The target is an SMI1/KNR4 family protein from Streptococcus.

Target sequence: MSKISDELKLISGLEATKGANDEQILKAQNKLTIKFSTDYIDYLREFGVVNFFGTEWQGLNGPEYLNVVKSTLEARETYPDFPVNMFILEDLGFDGILILLDTNGSVFEWQYGSCKKLYSNMSEYLKECVARKE

Starting nanobody, numbered sequentially along the chain: QVQLVETGGGLVQPGGSLKLSCAASGSTSGIDIMGWYRQAPGKQRELVATMLDGLKEISEDSVKGRFTISRDNAKNTVYLQMNSLKPEDTAVYYCNAKKLGYTPAQYWGQGTQVTVSS

Modelled complex:
């Protein structure tokens, strides 16, 4: 399985910000009290945040609405049942659907207290995101 | 139940060096972050350095380049090498450990005094 950063680089029209350094990544994990998976760290180091095919993944060094720390902490404040061991990868912007990651890199759909595992890793979720081109 | 024991503090002249050690014992499985904070009299406790796996955070320019954090995971021990010490480094240095994830937890040591004085 290739690195998520290498898979993202193949996407035509990918927009990204500056990659995060180690200090930023440690601070984010400390603030969220969550250990990031290896693939999410790889993503953060290479891109910060990404935008492609109507997809916007949260991370660091991007606009505030894509800041993974700010968005996840706000969700914890807003929703008492928000999973404490997960953080936001993507806010779909409709129906209150959030795409979450856990410490193992598993991908979940969270909607108004309902939490459902979708994929075992970010690469599988990326395939869904790429399909949005169509 | 995690207990943290700091050692290595003491009195040192300006320009001197000290190496602090902090050993974790008890339920140490799952400790993710280890690090050092300090508190001078009348001031708030402030971050000095933390470490998560290979990732490091050094507080501010005032200690950057002079202090180095390292960790021996087999011994559940974190170290702070302090070089070129200045009177303003005088403080109680506290070890901190955190477990991240589903059941997060935070632990503090009792602290070790570092005094930099002529």
């Amino acid at each position: 399985m290739s690195k998520i950063s290498d898979e993202l680089k193949l996407i035509s029209g990918l927009e990204a910000t500056k990659g995060a350094n180690d200090e930023q990544i440690l601070k984010a994990q400390n603030k969220l009290t969550i250990k990031f998976s290896t693939d999410y760290i790889d993503y953060l180091r290479e891109f910060g945040v990404v935008n492609f095919f109507g997809t916007e993944w949260q991370g660091l060094n991007g606009p505030e609405y894509l800041n993974v720390v700010k968005s996840t902490l706000e969700a914890r404040e807003t929703y008492p049942d928000f999973p404490v061991n997960m953080f936001i990868l993507e806010d779909l912007g409709f129906d209150g659907i959030l795409i979450l990651l856990d410490t193992n890199g598993s991908v979940f759909e969270w909607q108004y207290g309902s939490c459902k595992k979708l994929y075992s890793n970010m690469s599988e979720y990326l395939k869904e995101c790429v399909a949005r081109k169509e | 139940q995690v207990q943290l024991v700091e050692t290595g503090g003491g009195l040192v002249q300006p320009g001197g060096s000290l190496k602090l050690s902090c050993a974790a014992s008890g339920s140490t499985s799952g400790i993710d972050i280890m690090g050092w904070y300090r508190q001078a009299p009348g001031k708030q406790r402030e971050l000095v350095a933390t470490m998560l796996d290979g990732l490091k955070e050094i507080s501010e320019d005032s200690v950057k380049g002079r202090f180095t954090i390292s960790r021996d995971n087999a011994k559940n021990t974190v170290y702070l090498q302090m070089n070129s010490l200045k009177p303003e480094d005088t403080a109680v240095y506290y070890c901190n450990a955190k477990k991240l994830g589903y059941t997060p937890a935070q632990y503090w040591g009792q602290g070790t005094q570092v005094t930099v004085s002529s």

All structures and binding changes here are computed predictions of each variant's interface, not measurements.

Step 1 was Ile33Glu, in the nanobody's CDR1, where the isoleucine rested against the target's Asn30. The mutation was classed as strongly affinity-reducing in the prediction, and the starting design remained the reference. The variant had no reliable docked position. A plausible reason is that a carboxylate is costly to bury where a hydrocarbon side chain had fitted.

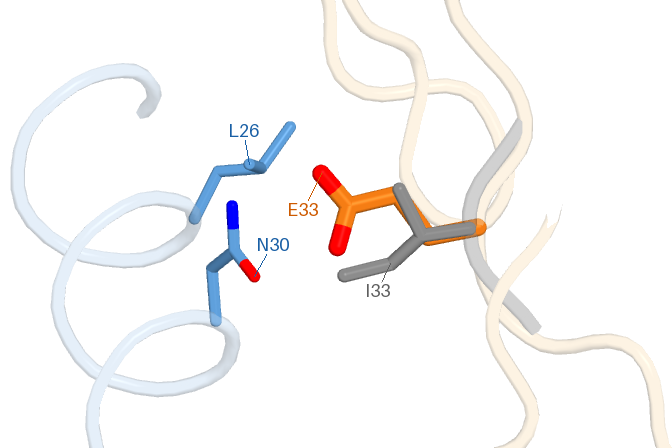
Ile33Glu overlaid on the earlier pose, with the old side chain gray, the new one orange and the target's Leu26 and Asn30 blue. Throughout, dashed lines are the polar contacts of just the one model drawn; the discussion ignores those that don't recur across predictions.

Step 2 was Met51Leu + Ile58Asn, both in CDR2. Met51 only grazed the target's Leu26, and Ile58 its Glu23. For this variant, the expected binding was much weaker than the reference's, and no convincing complex emerged. Such marginal contacts don't explain the loss. One or both residues may have supported the loop's shape.

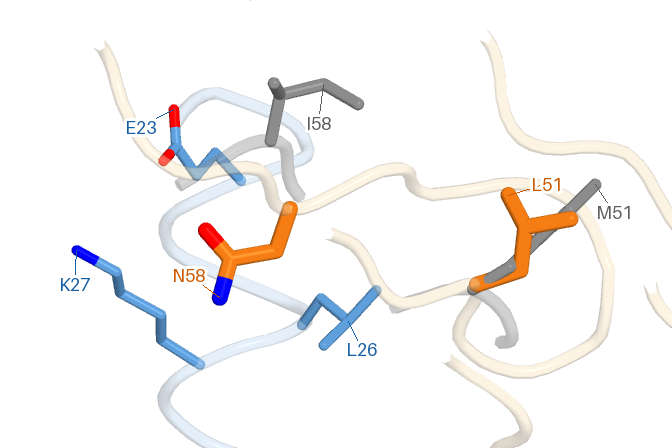
Met51Leu + Ile58Asn overlaid on the earlier pose, near the target's Glu23, Leu26 and Lys27.

Step 3 was Thr50Gln + Leu52Glu. Thr50 had little contact with the target's Leu26, whereas Leu52 lay against both Leu26 and Gln29. The short version: likely much worse binding, with no dependable pose. A charge beside the target's leucine could have been unfavorable, as could the extra length at 50, but the two effects couldn't be separated.

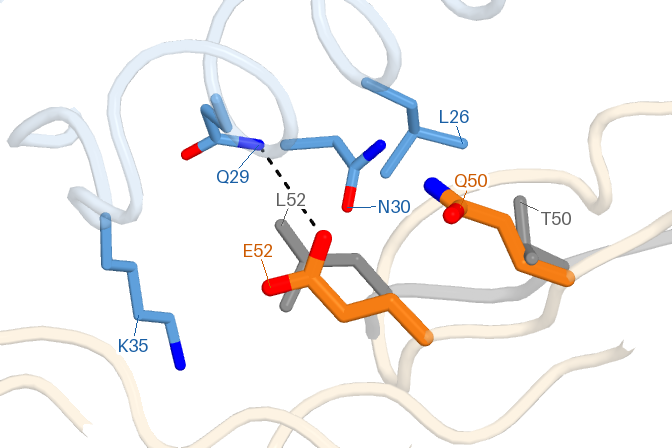
Thr50Gln + Leu52Glu with the target's Leu26, Gln29, Asn30 and Lys35.

Step 4 was Lys56Ile, at a CDR2 residue that brushed the target's Asp22, Glu23 and Leu26. Relative to the reference, it was predicted to bind about the same, and it wasn't kept. Ile56 still only skimmed Glu23 and Leu26. Elsewhere, the binder gained hydrogen bonds to the target's Asn30, while its Leu52 and Leu55 lost some packing. The side chain at 56 seemed to contribute little, even with acidic target residues nearby.

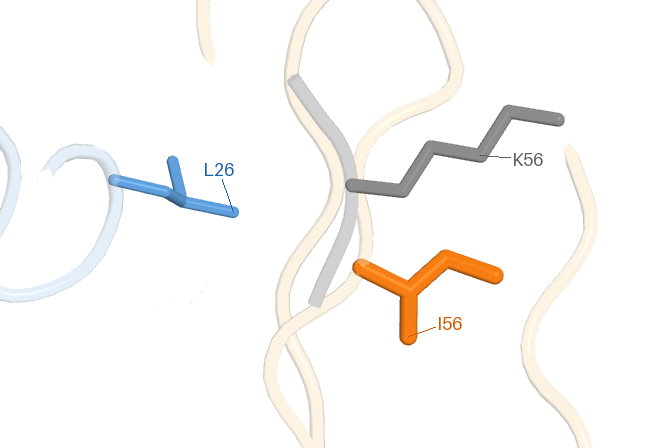
Lys56Ile beside the target's Leu26.

Step 5 was Leu55Val + Tyr102Val. Leu55, in CDR2, sat against the target's Asp22, Ile25 and Leu26, and Tyr102, in CDR3, against its Asn85. With both mutations made, the binder was predicted to grip more tightly, so this became the reference.

Val55 kept Asp22 and Leu26, while Val102 only grazed the target's Asn85 and Thr103. The binder's Tyr37 and Lys98 gained hydrogen bonds to the target's Asn30, and its Leu100 formed a backbone-to-backbone hydrogen bond with the target's Lys35. The binder's Asp53 lost its salt bridge to Lys35, but its Glu57 no longer sat so close to the like-charged target Glu23. Smaller side chains may have let the surfaces settle together better, though neither valine could be credited alone.

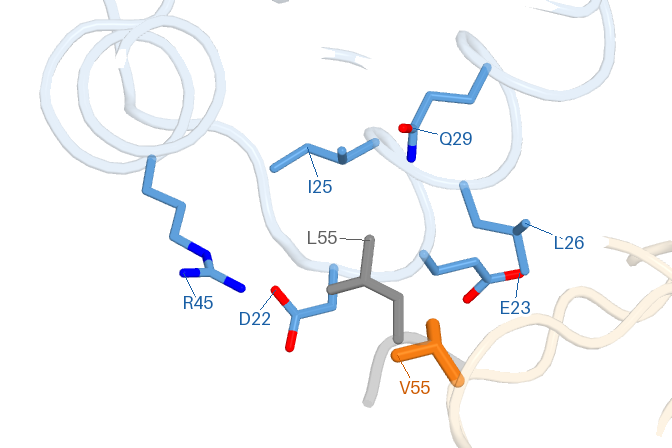
Leu55Val with nearby target residues, including Asp22, Ile25 and Leu26.

Step 6 was Lys98Ala, in CDR3. The lysine hydrogen-bonded to both the side chain and the backbone of the target's Asn30. The predicted classification was affinity-reducing, and the reference stood. Ala98 made no lasting contact, and the backbone bond between the binder's Leu100 and the target's Lys35 also went. Alanine has neither the reach nor the donor group to engage Asn30, which probably accounted for the drop.

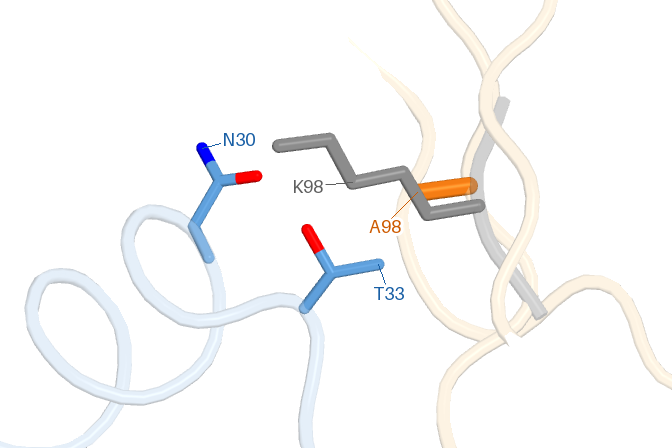
Lys98Ala with the target's Asn30 and Thr33.

Step 7 was Lys56Pro, where the lysine now lightly touched the target's Glu23 and Leu26. Binding was expected to be weaker than the reference's, so it was dropped. Pro56 made the same faint contacts, and the backbone of the binder's Ile58 even gained a hydrogen bond to Glu23. The contacts don't account for the result. Since isoleucine had been tolerated here, proline's constraint on the CDR2 backbone was a likelier cause than losing the charge.

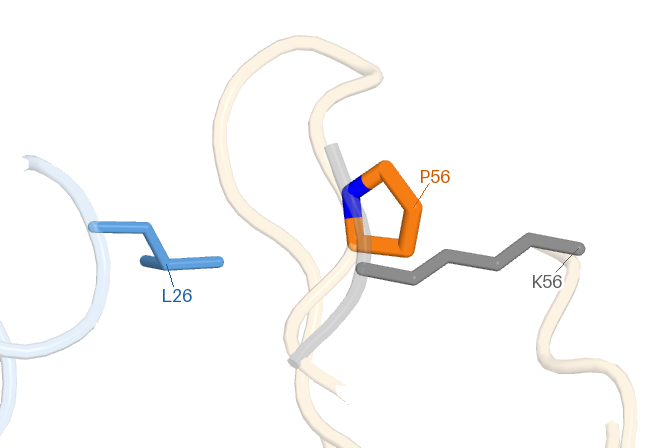
Lys56Pro beside the target's Leu26.

Step 8 was Glu57Gly, at a CDR2 residue lying across the target's Glu23, Leu26 and Lys27. In short, the prediction was worse binding, and the reference was unchanged. Gly57 had no stable contact. The binder's Thr50 and Ile58 picked up packing on that helix, but its Leu52 lost Leu26, its Val55 lost the target's Asp22, and its Asp32 lost a salt bridge to the target's Lys35. A side chain at 57 apparently helped seat the loop.

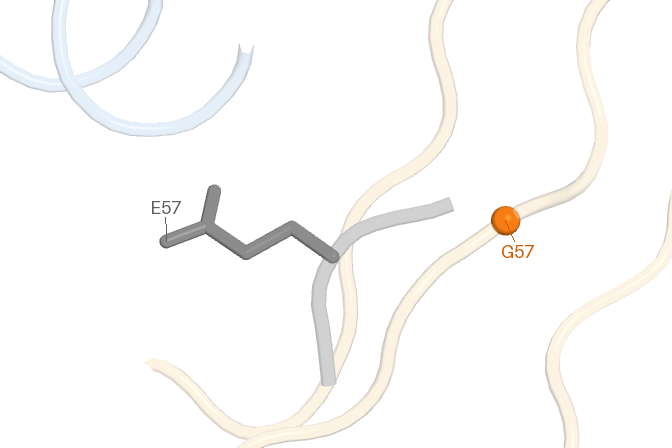
Glu57Gly with the old binder overlaid on the new pose and no target residue close enough to draw.

Step 9 was Lys99Leu, at a CDR3 residue that just reached the target's Thr33. Against the reference, predicted binding was about the same, and the lysine stayed. Leu99 was equally peripheral, which probably explained the indifference. The backbone bond from the binder's Leu100 to the target's Lys35 disappeared without an evident cost.

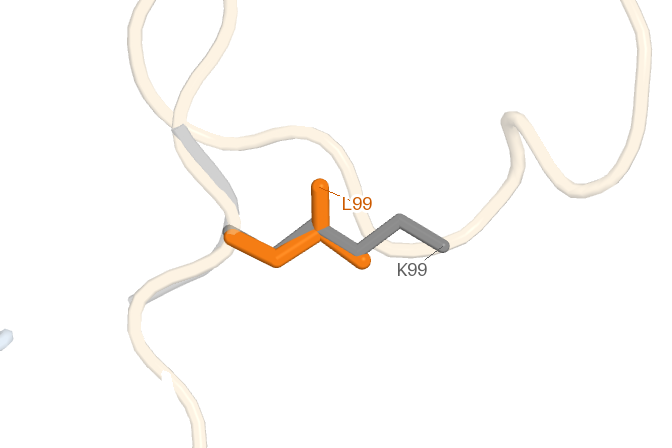
Lys99Leu, with no target residue close enough to draw.

Step 10 was Leu52Gln. In the current reference, this leucine contacted only the target's Leu26. Once it was replaced, the modelled binder held the target more tightly, and the variant became the reference.

Gln52 kept the Leu26 packing and added a hydrogen bond to the target's Gln29. The binder's Ile33 also came to rest on Gln29, and the backbone of its Val102 bonded to the target's Asn85. Glutamine likely suited this mixed surface because its methylenes can cover a leucine while its neutral amide pairs with another amide. The similarly shaped glutamate in step 3 was charged and came with Thr50Gln, and either difference could have mattered.

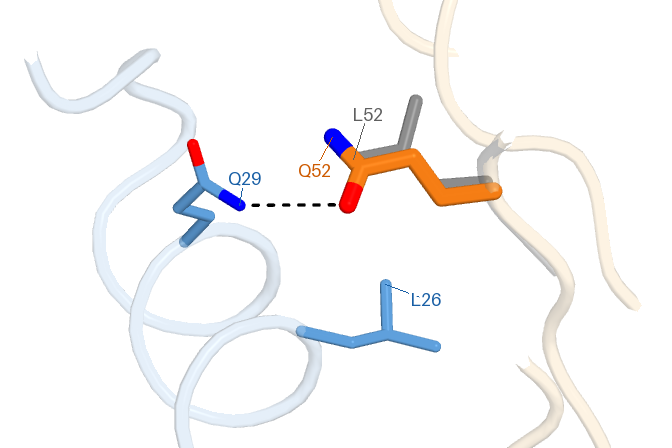
Leu52Gln with the target's Leu26 and Gln29.

Step 11 was Leu100Pro. This CDR3 leucine lay along the target's Thr33, Ile34 and Lys35, with a backbone hydrogen bond to Lys35. It was classed as affinity-reducing in the prediction and wasn't kept. Pro100 retained Ile34 and Lys35 but lost Thr33 and the hydrogen bond. The binder's Val102 also lost its bond to the target's Asn85, and its Pro104 came away from Thr33. Because the Lys35 bond had been dispensable in step 9, poorer packing and a distorted CDR3 seemed the better explanation.

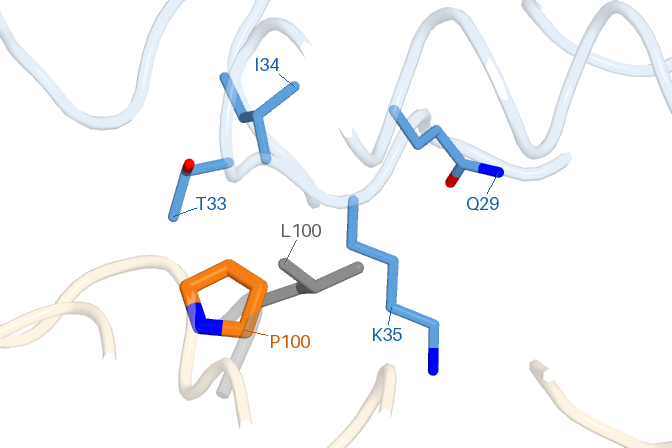
Leu100Pro with the target's Gln29, Thr33, Ile34 and Lys35.

Step 12 was Pro104Tyr, at a CDR3 proline nestled against the target's Thr33, Val84 and Asn85. We'd expect this variant to bind far more weakly than the reference, so it was set aside. It could not be placed with confidence. Tyrosine may have been too large for the spot, and the loop may also have depended on proline's rigidity.

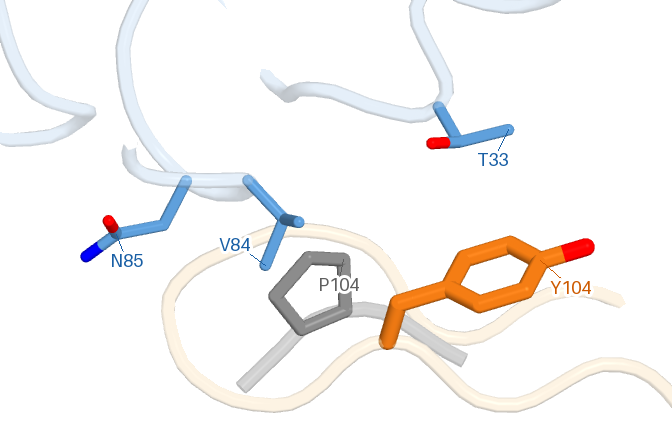
Pro104Tyr with the target's Thr33, Val84 and Asn85.

Step 13 was Ile33Gln + Val102His. By now Ile33 contacted the target's Leu26, Gln29 and Asn30, and Val102 bonded to Asn85 through its backbone. The short version was likely far worse binding, with no trustworthy complex, and the reference stayed. The result fitted step 1 in suggesting that 33 favors a hydrophobic side chain, although the histidine could also have been responsible.

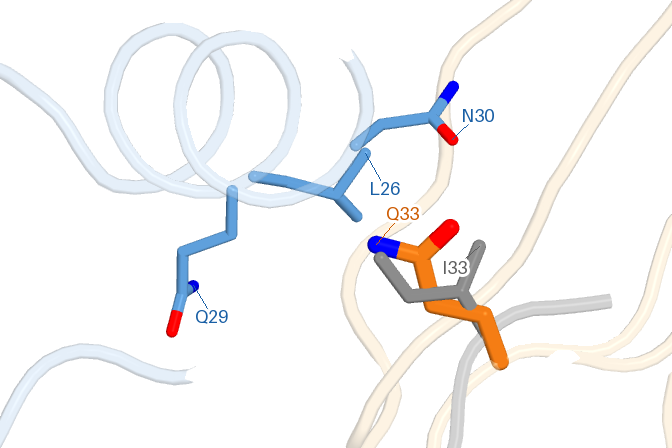
Ile33Gln with the target's Leu26, Gln29 and Asn30.

Step 14 was Lys98Asp + Pro104Gln. Lys98 hydrogen-bonded to the target's Asn30 and leaned on Thr33, while Pro104 met Thr33, Val84 and Asn85. Relative to the reference, predicted binding fell sharply, and the pair was discarded. No reliable pose was found. Aspartate is short and can't stand in for lysine as a donor, and glutamine lacks proline's compact ring. Both positions had already been sensitive alone, so either mutation might have sufficed.

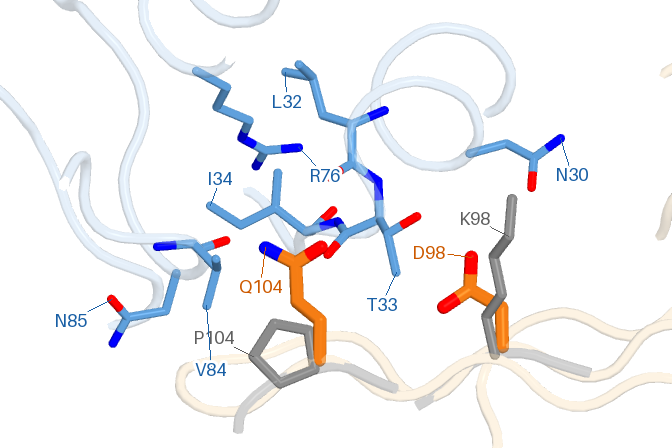
Lys98Asp + Pro104Gln overlaid on the earlier pose, with target residues including Asn30, Thr33, Val84 and Asn85.

Step 15 was Ile33Val + Val55Glu. Ile33 covered the target's Leu26, Gln29 and Asn30, and Val55 its Asp22 and Leu26. With these in place, the predicted grip was much looser than the reference's, and neither was kept.

The binder shifted on the target, leaving Val33 just brushing Asn30 and Glu55 without a persistent contact. Its Asp32 lost the salt bridge to Lys35, and its Tyr37 and Gln52 lost their hydrogen bonds, despite some new contacts from CDR2. Valine may have been too short at 33, or the target's Asp22 may have repelled Glu55, or both.

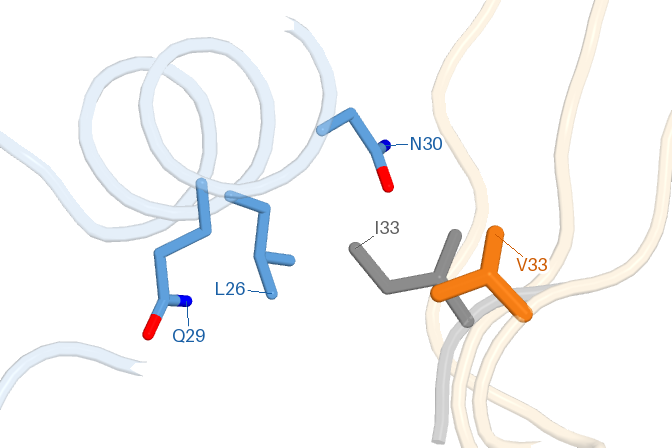
Ile33Val with the target's Leu26, Gln29 and Asn30.

Step 16 was Glu57Tyr, where the glutamate lay against the target's Glu23 and Lys27. The prediction classed it as affinity-enhancing, and it became the reference.

Tyr57 kept both contacts and added a hydrogen bond to Lys27, while the binder's Thr50 gained packing on the target's Leu26. The binder's Lys98 traded its bond to the Asn30 backbone for packing on that residue, and its Leu100 lost the bond to Lys35. The ring probably offered a broad surface for the long Glu23 and Lys27 side chains, without putting a negative charge next to Glu23.

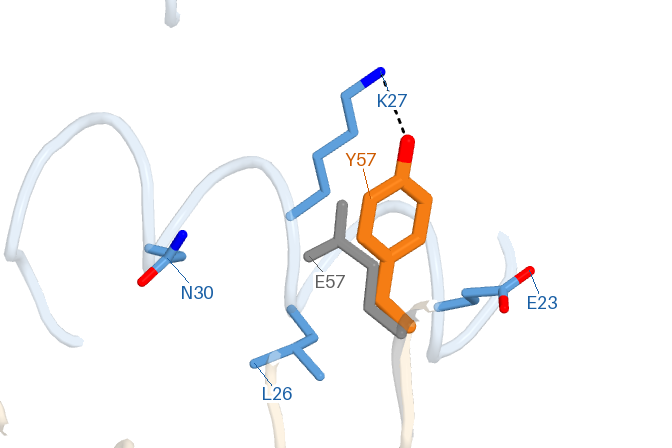
Glu57Tyr with the target's Glu23, Leu26, Lys27 and Asn30.

Step 17 was Tyr57Gln, replacing the ring that sat on the target's Glu23 and Lys27 and hydrogen-bonded to the latter. For this variant, expected binding was weaker than the reference's, so tyrosine stayed. Gln57 touched Glu23, Leu26 and Lys27 but lacked that hydrogen bond. As glutamine is also neutral, tyrosine's advantage probably came from its ring or hydroxyl, beyond simply removing the charge.

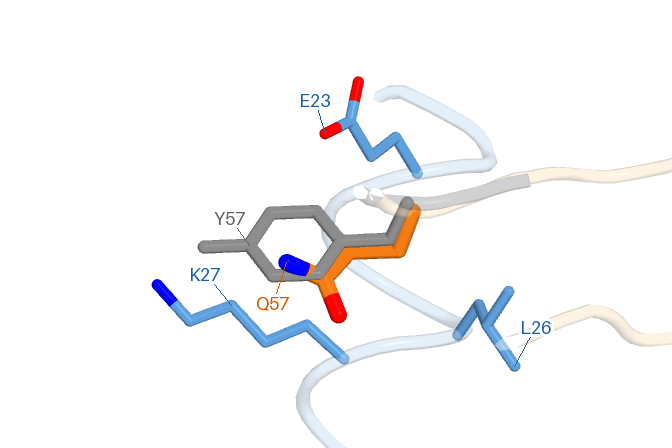
Tyr57Gln with the target's Glu23, Leu26 and Lys27.

Step 18 was Lys98Pro. The lysine hydrogen-bonded to the target's Asn30 and rested on Asn30 and Thr33. In brief, predicted binding was far worse, and the reference was retained. The variant had no credible pose. Like alanine, proline gives up the reach to Asn30, and it may also have distorted the base of CDR3, which would explain the larger loss.

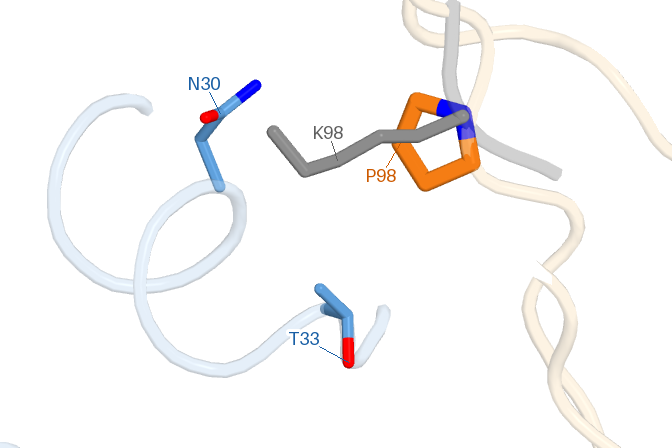
Lys98Pro with the target's Asn30 and Thr33.

The best design was the one from step 16, carrying Leu52Gln + Leu55Val + Glu57Tyr + Tyr102Val. Its interface was modelled with confidence, and it was predicted to bind far better than the starting nanobody.

Final sequence: QVQLVETGGGLVQPGGSLKLSCAASGSTSGIDIMGWYRQAPGKQRELVATMQDGVKYISEDSVKGRFTISRDNAKNTVYLQMNSLKPEDTAVYYCNAKKLGVTPAQYWGQGTQVTVSS

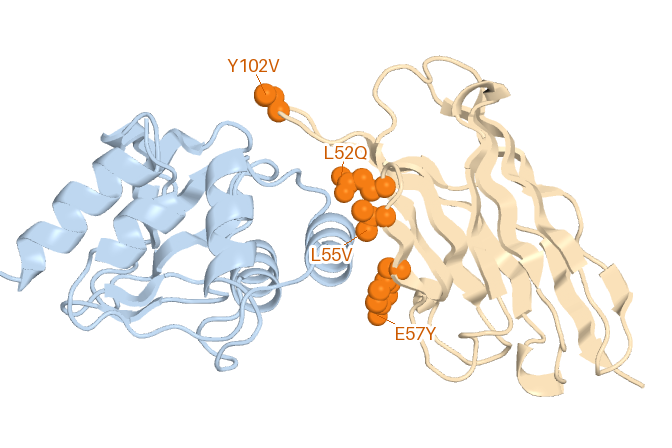
The final complex, with the target pale blue, the binder pale orange and the side chains that differ from the start as orange spheres.

Overall, the predictions favored a binder that covered the target's helix from Asp22 to Asn30 with mostly uncharged side chains. On the binder, that meant isoleucine at 33 over Leu26, Gln29 and Asn30, a neutral amide at 52 for Gln29, and tyrosine at 57 across Glu23 and Lys27. A small hydrophobic residue suited 55, though valine there was only tested together with Val102. The target's Asn30 was best met by a long donor, the binder's Lys98, supported by its framework Tyr37.

On the target's loops, the predictions favored binder Leu100 along Thr33 to Lys35 and a compact Pro104 against Thr33, Val84 and Asn85. The binder's Asp32 paired with Lys35 and its Val102 backbone with Asn85, while its positions 56 and 99 each tolerated a hydrophobic swap.

The predictions argued against acid at binder position 33, proline at 56, 98 or 100, stripping the side chain from 57 or 98, and bulk at 104. Acids at 52, 55 and 98, and the swaps at 50, 51 and 58, also looked risky, but that evidence came only from paired mutations.